# Mutating a nanobody against archaeal DsrE

The starting design is a nanobody modelled against helices and loops of DsrE, an archaeal sulfur reduction protein.

Starting design: QVKLQESGGGLVQPGGSLRLSCASSVPLSSGLVMGWYRQAPGKQRELVAGIDPAFFLKYADSVKGRFTISRDDAKNTVFLQMNSLTTEDTAVYYCNAELVGGEPRPEYWGQGTQVTVSS

Target: MAKKTDYSKKSFLVIGTHGDEELEKATMTFACAGASTALGIRTKVFLTMNGVKLAQKGYAEKLKPVEGMAPVKQMMDAFLQSGGKIQVCIPCLESRGIDKNQFIDGVEFVNLMDFAAEAVDVDRVFTC

Computed backbone of the complex, before any changes:
Amino acid sequence: MAKKTDYSKKSFLVIGTHGDEELEKATMTFACAGASTALGIRTKVFLTMNGVKLAQKGYAEKLKPVEGMAPVKQMMDAFLQSGGKIQVCIPCLESRGIDKNQFIDGVEFVNLMDFAAEAVDVDRVFTC
Amino acid sequence: QVKLQESGGGLVQPGGSLRLSCASSVPLSSGLVMGWYRQAPGKQRELVAGIDPAFFLKYADSVKGRFTISRDDAKNTVFLQMNSLTTEDTAVYYCNAELVGGEPRPEYWGQGTQVTVSS
């Protein structure tokens, strides 16, 4: 195999703040997360604000693809398959009246203190 | 090494559809830029469709609106849905993978699958 930079000890936290009200931003959350995992970077996506909607059962399936990009559902499935982790902001789901049982399997529910602690510990935090 | 296996080719009438599959021996999430190329007799191999690790899509102008590339990471498989086929689509179709992050960037090719569009 050709020489490849080893990012396996690096970590990113990608923040997703939008659902279907800003489809391109919602899509770029998982495009950026996918690019990160493709390089071998340990990656988590923290969904907050309207971004929490993306992890609801059935929600991503209904989103139309952004021009020139794959559907968000395909990106999310690939991200999870690669070992990526999705975190859902607890106060944000509560303020929207969404029960935890409405979310896809395998997501982590975190409060803002959990987010803050992890944001200090990862190599980079960013949003798309 | 990445091994690629195409399937789904065959003979079809104009206006018909085919779905090509390309199974990868390694996870697609391993930083692979996946693509479909084709080569008709007497012509150079040309890009048909591509999907990169950030999920950006490319299509040749001649296939836009008719062909759709997708991937299924659980199956380590890339698909090419080909609709509204014409005789100009007759070619051997090859799956290609490029590994990003390396220098040089290795390329891997499947053996090809024949698509023939004929009355």
């Amino acid at each position: 195999m050709a020489k490849k930079t080893d990012y396996s000890k690096k970590s990113f936290l990608v923040i997703g703040t939008h659902g279907d009200e800003e489809l391109e931003k919602a899509t770029m959350t998982f495009a950026c997360a996918g690019a990160s995992t493709a390089l071998g970077i340990r990656t988590k996506v923290f969904l907050t604000m309207n971004g929490v909607k993306l992890a609801q059962k059935g929600y991503a399936e209904k989103l139309k693809p952004v021009e020139g990009m794959a559907p968000v559902k395909q990106m999310m499935d690939a991200f999870l398959q690669s070992g990526g982790k999705i975190q859902v902001c607890i106060p944000c789901l509560e303020s929207r009246g969404i029960d935890k049982n409405q979310f896809i399997d395998g997501v982590e529910f975190v409060n803002l203190m959990d987010f803050a602690a992890e944001a200090v510990d990862v190599d980079r935090v960013f949003t798309c | 090494q990445v091994k690629l296996q195409e399937s789904g080719g065959g003979l079809v009438q104009p206006g018909g559809s085919l779905r090509l599959s390309c199974a990868s021996s390694v996870p697609l999430s391993s930083g692979l830029v996946m693509g479909w190329y084709r080569q008709a007799p007497g012509k150079q191999r040309e890009l048909v469709a591509g999907i990169d690790p950030a999920f950006f899509l490319k299509y040749a102008d001649s296939v836009k609106g008719r062909f759709t590339i997708s991937r299924d990471d659980a199956k380590n498989t890339v698909f090419l849905q080909m609709n509204s086929l014409t005789t100009e689509d007759t070619a051997v179709y090859y799956c290609n993978a490029e590994l990003v992050g390396g220098e040089p960037r290795p390329e891997y090719w499947g053996q090809g699958t024949q698509v023939t569009v004929s009355s």

In the binder's CDR2 loop, Phe55 and Leu57 form backbone hydrogen bonds with target Ala70 and Gly68, while Phe56 rests on target Met69 and Pro53 on target Ala38. CDR1 and the framework meet the helix spanning target Gln74 to Ser82, and CDR3 reaches the target's N-terminus. Numbering is sequential along each chain, not by an antibody scheme.

All structures and outcomes here are computed, not measured. Each step mutates the template, the best design so far.

## Asparagine in place of Ser29

Q: Which better describes the Asn29 variant: a stronger binder than the template, or a weaker one?

A: A weaker one, by prediction. Ser29 in CDR1 rests against target Ser82. With the larger polar amide, the binder cannot be placed confidently, leaving the cause unclear.

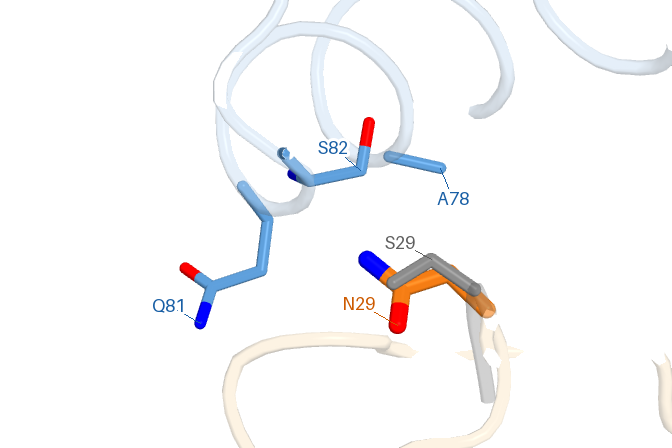
Asparagine (orange) in place of Ser29 (gray), with target Ala78, Gln81 and Ser82 (blue). Here and below, any dashes link polar atoms that lie close in one sampled model; the text goes by what most predictions agree on, which may be fewer bonds.

## Histidine in place of Leu57

Q: Is the His57 variant worse at binding than the template?

A: Yes, it is predicted to be worse. Leu57 lies along target Gly68, Met69 and Ala70. Histidine yields no reliable pose; its polar ring may suit this largely nonpolar loop less well.

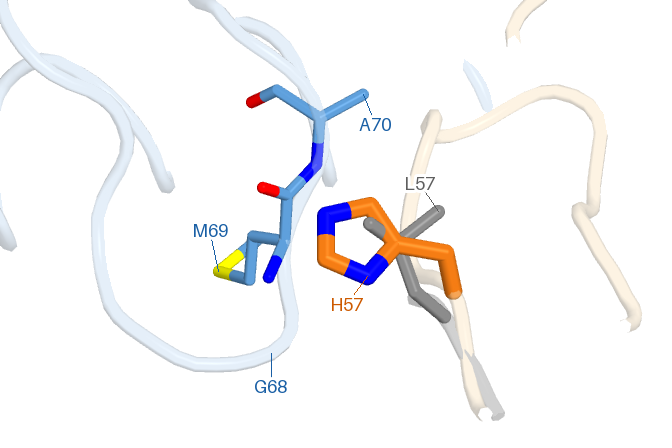
Histidine in place of Leu57, overlaid on the template's pose, with target Gly68, Met69 and Ala70.

## Tyrosine in place of Phe55

Q: Does Tyr55 make this binder stickier to the target?

A: No, less sticky in the prediction. Phe55 nestles among target Ala70, Gln74, Met75 and Ala78. The variant's placement is uncertain, perhaps because burying a hydroxyl there is costly.

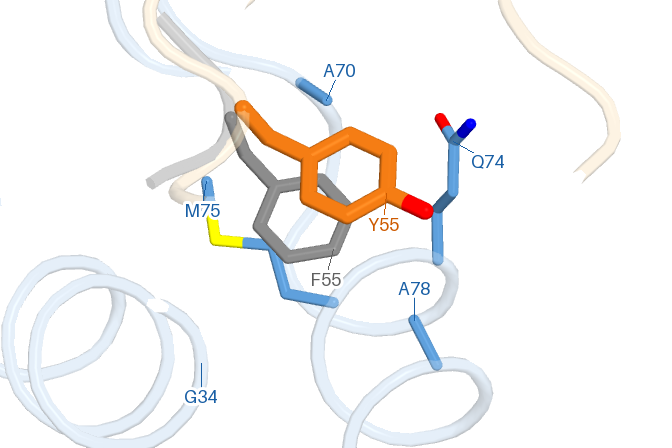
Tyrosine in place of Phe55, with target Ala70, Gln74, Met75 and Ala78.

## Aspartate in place of Ser29

Q: Is the Asp29 variant a stronger binder than the template, or a weaker one?

A: A weaker one, as modelled. Serine touches target Ser82, whereas aspartate gives no dependable arrangement. Its charge may lack a partner on this neutral patch.

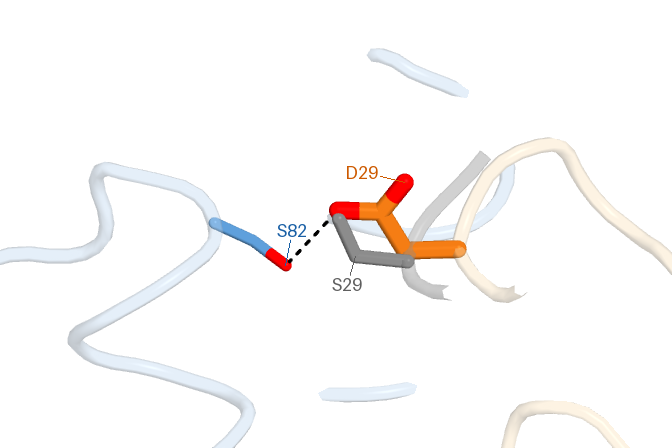
Aspartate in place of Ser29, with target Ser82.

## Glutamine in place of Leu57

Q: Does the Gln57 variant bind worse than the template?

A: Yes, predicted binding is worse, and the pose is unresolved. Glutamine could in principle keep the backbone bond to target Gly68, which suggests that leucine's nonpolar packing matters too.

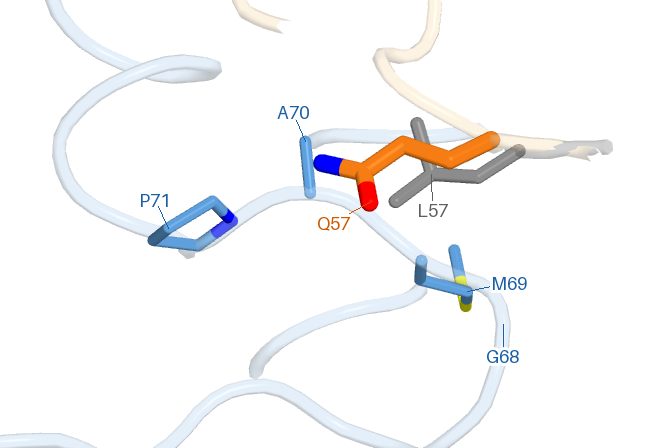
Glutamine in place of Leu57, overlaid on the template's pose, with target Gly68 through Pro71.

## Lysine in place of Glu103

Q: Does Lys103 make the binder stickier?

A: No, it is expected to be less sticky. Glu103 in CDR3 bonds backbone to backbone with target Lys3. The variant has no trustworthy pose; the lysine-rich N-terminus may repel the new positive charge.

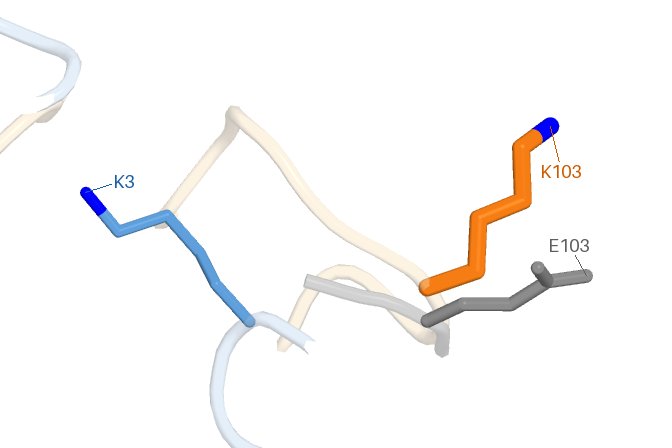
Lysine in place of Glu103, with target Lys3.

## Valine in place of Pro53

Q: Which describes the Val53 variant: a stronger binder or a weaker one?

A: A stronger one, by prediction, and it becomes the template. Both residues lean on target Ala38, so the contacts alone do not explain the gain. Branched valine may fit more snugly.

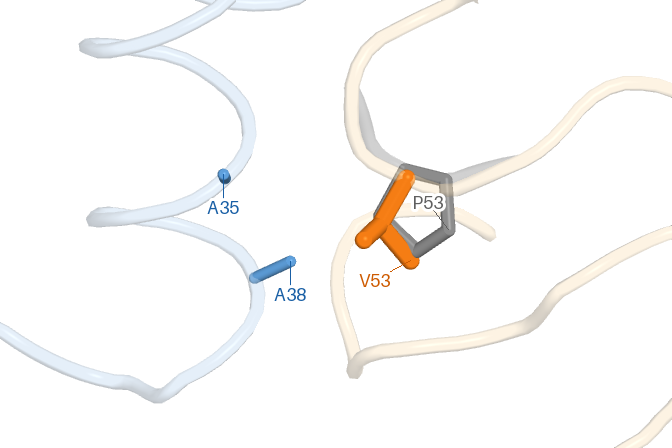
Valine in place of Pro53, with target Ala35 and Ala38.

## Tyrosine in place of Phe55, alongside Val53

Q: Is the Tyr55 variant worse at binding than this new template?

A: Yes, far worse in the prediction. Phe55 now sits against target Ala70, Met75 and Ala78, whose side chains offer a hydroxyl no good partner. That may be why tyrosine again leaves the pose in doubt.

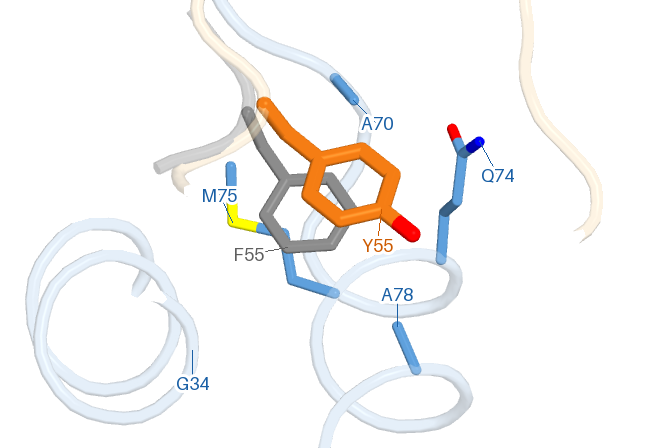
Tyrosine in place of Phe55, with target Ala70, Met75 and Ala78.

## Leucine in place of Phe55

Q: Does Leu55 make the binder stickier?

A: No, far less sticky as modelled, with no convincing placement. Leucine is hydrophobic too, so the patch around target Met75 seems to need phenylalanine's size or flat shape.

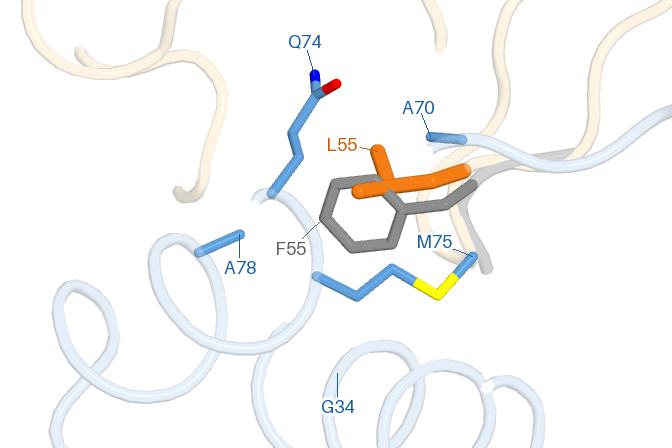
Leucine in place of Phe55, with target Ala70, Met75 and Ala78.

## Tyrosine in place of Ser29

Q: Is the Tyr29 variant a stronger binder than the template, or a weaker one?

A: A stronger one, as computed, and the mutation is kept. In the template, Ser29 only grazes target Thr37, Ala38 and Ser82. Tyrosine lies against target Gln81 and Ser82, its broad ring probably covering surface that smaller residues cannot.

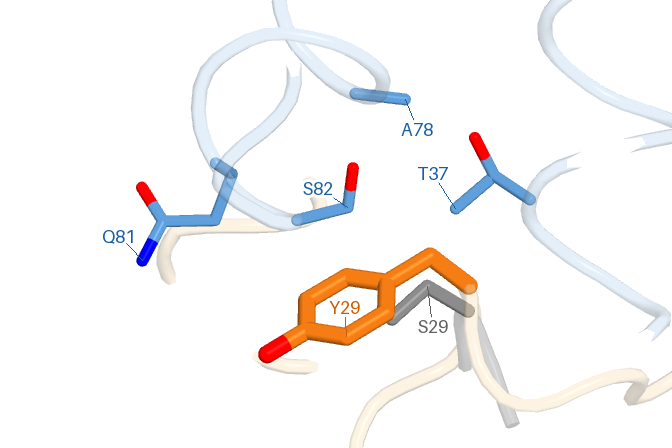
Tyrosine in place of Ser29, with target Thr37, Gln81 and Ser82.

## Tyrosine in place of Phe55, alongside Tyr29 and Val53

Q: Does Tyr55 worsen binding on this template?

A: Yes, predicted binding is far worse. Phenylalanine's fit against target Ala70, Met75 and Ala78 gives way to an uncertain pose. The repetition across templates suggests a local intolerance of the hydroxyl.

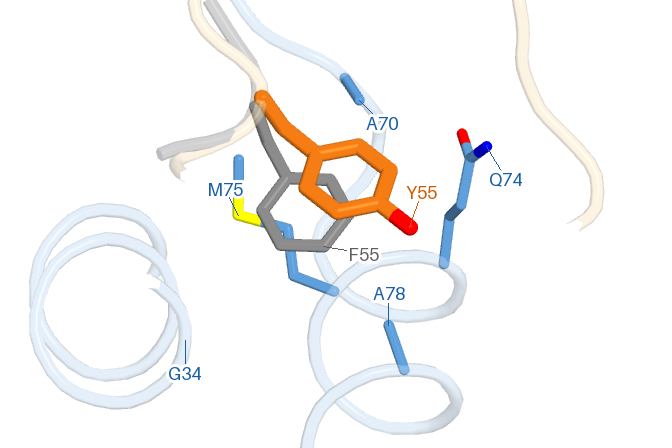
Tyrosine in place of Phe55, with target Ala70, Met75 and Ala78.

## Alanine in place of Val53

Q: Does Ala53 make the binder stickier?

A: No, it is predicted to be much less sticky. Valine presses on target Ala38, while alanine merely brushes target Gly34, Ala35 and Ala38, probably leaving a gap. Binder Arg71 also loses its packing against target Gln74.

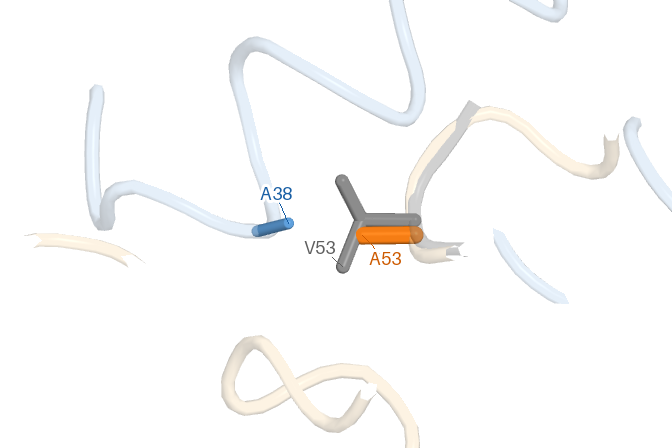
Alanine in place of Val53, with target Ala38.

## Glutamate in place of Ser30

Q: Which describes the Glu30 variant: a stronger binder or a weaker one?

A: A stronger one in the model, so it becomes the template. Either residue at this CDR1 position hardly reaches target Ala38, but binder Glu103 regains its backbone bond to target Lys3, which the preceding template lacks. The added negative charge may attract the target's lysine-rich N-terminus.

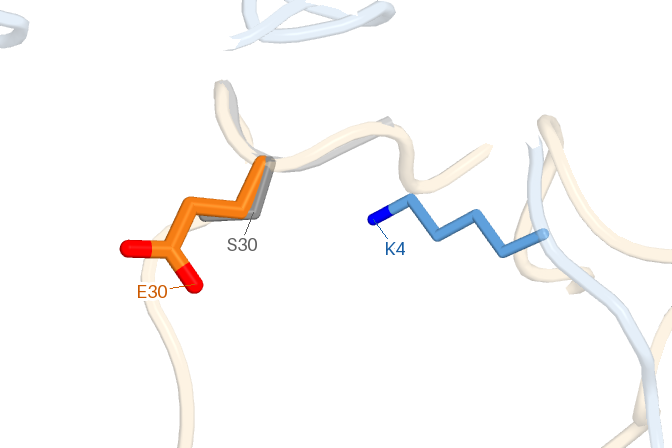
Glutamate in place of Ser30, with target Lys4.

## Serine in place of Tyr29

Q: Is the Ser29 variant worse at binding than the template?

A: Yes, far worse by prediction. Serine keeps the contact with target Ser82 but gives up target Gln81, and binder Glu103 loses its bond to target Lys3. The ring may help steady the wider interface.

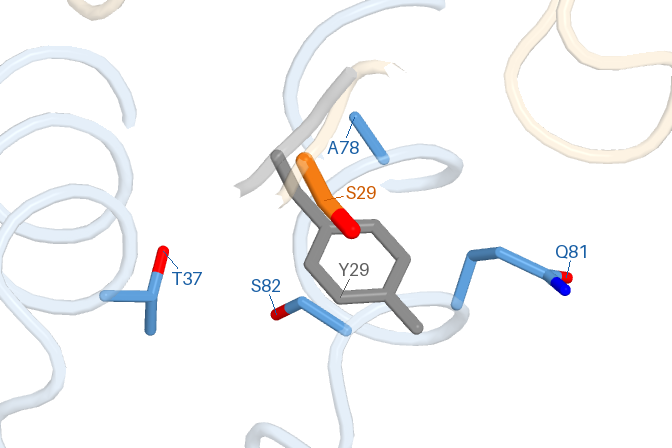
Serine in place of Tyr29, with target Thr37, Gln81 and Ser82.

## Threonine in place of Ala54

Q: Does Thr54 make the binder stickier?

A: No, far less sticky as computed. Ala54 in CDR2 skims target Ala31, Ala35, Met69 and Met75. Threonine settles against target Ala35, but binder Arg71 and Pro104 lose their packing on target Gln74 and Ala2, and binder Glu103 its bond to target Lys3. The extra bulk may push the binder out of position.

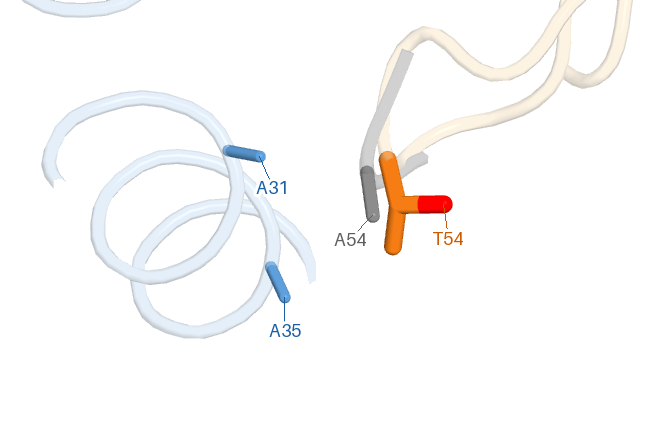
Threonine in place of Ala54, with target Ala31 and Ala35.

## Valine in place of Phe55

Q: Is the Val55 variant a stronger binder than the template, or a weaker one?

A: A much weaker one, by prediction, and it cannot be positioned reliably. Valine is probably too short to span target Ala70, Met75 and Ala78 as the phenyl ring does.

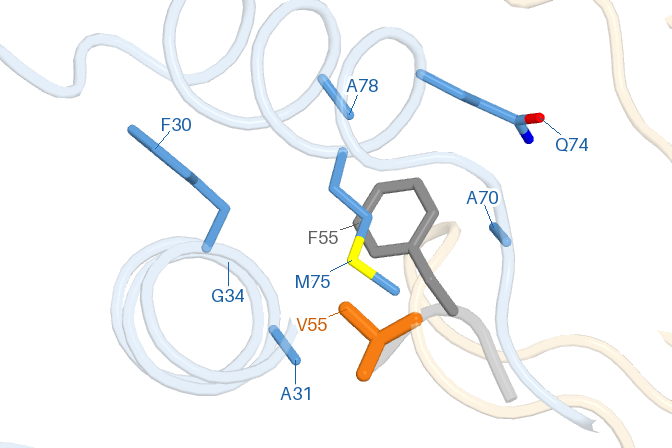
Valine in place of Phe55, with target Ala70, Met75 and Ala78.

## Tyrosine in place of Gly102

Q: Is the Tyr102 variant worse at binding than the template?

A: No, it is predicted to be better, and is carried forward. Gly102 in CDR3 makes only glancing contact with target Lys3 and Lys4. Tyrosine rests on Lys4, plausibly laying its ring along the lysine's hydrocarbon stem.

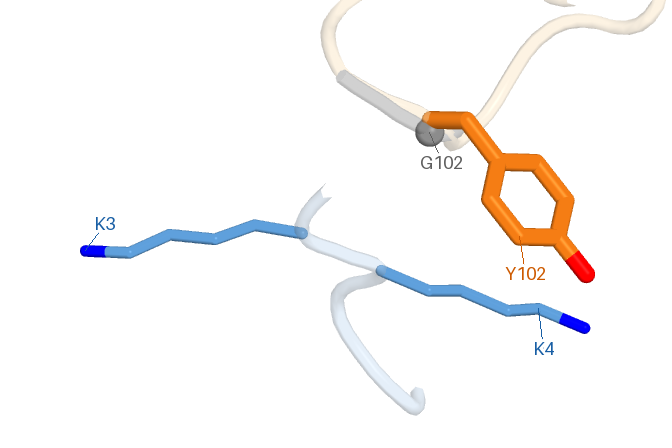
Tyrosine in place of Gly102, with target Lys3 and Lys4.

## Asparagine in place of Tyr29

Q: Does Asn29 make this template stickier?

A: No, far less sticky in the model. Asparagine trades packing on target Gln81 and Ser82 for a hydrogen bond to Ser82. Binder Leu57, Arg71 and Asp73 also lose packing against target Ala70, Gln74 and Ala78, respectively. The new bond apparently cannot make up the difference.

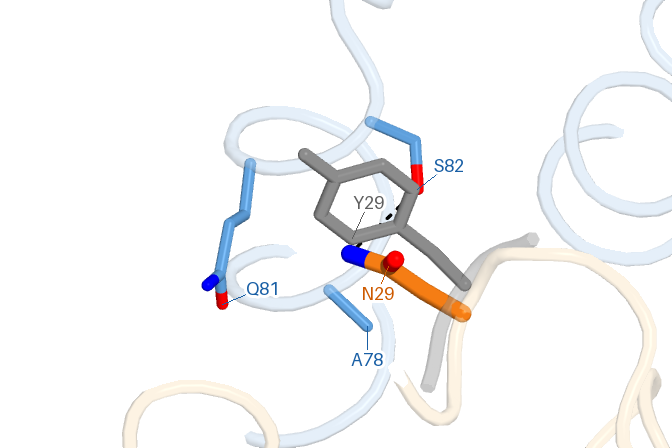
Asparagine in place of Tyr29, with target Ala78, Gln81 and Ser82.

## What the predictions favor

The best design carries Tyr29, Glu30, Val53 and Tyr102. It is predicted to bind far better than the starting design, with a confidently modelled interface.

Final design: QVKLQESGGGLVQPGGSLRLSCASSVPLYEGLVMGWYRQAPGKQRELVAGIDVAFFLKYADSVKGRFTISRDDAKNTVFLQMNSLTTEDTAVYYCNAELVGYEPRPEYWGQGTQVTVSS

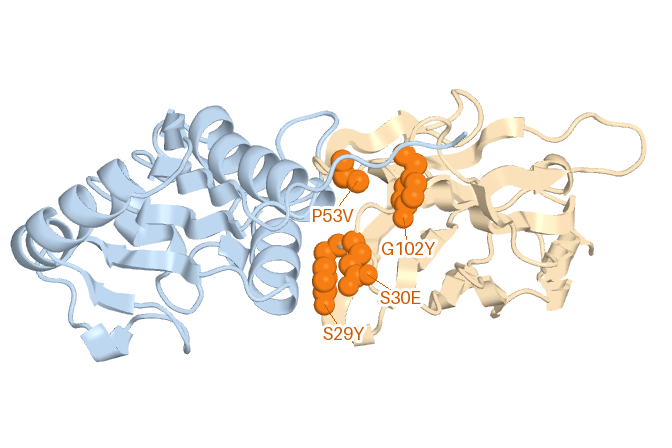
The final complex, with the target pale blue, the binder pale orange and the mutated side chains as orange spheres.

The predictions favor a hydrophobic CDR2 whose backbone pairs with target Gly68 and Ala70. Binder position 55 prefers phenylalanine to tyrosine, leucine or valine, and position 57 prefers leucine to histidine or glutamine. Valine suits position 53, while position 54 does better with small alanine than with threonine. Binder Phe56, Arg71, Asp73, Val100 and Pro104 also contact the target, though their alternatives are untested.

Around this core, the predictions favor tyrosines at binder positions 29 and 102, against target Gln81 and Ser82 and target Lys4 respectively. They also favor glutamates at 30 and 103, perhaps to complement the basic N-terminus. They argue against small polar residues at 29, lysine at 103, and gaining a local contact at the expense of packing elsewhere.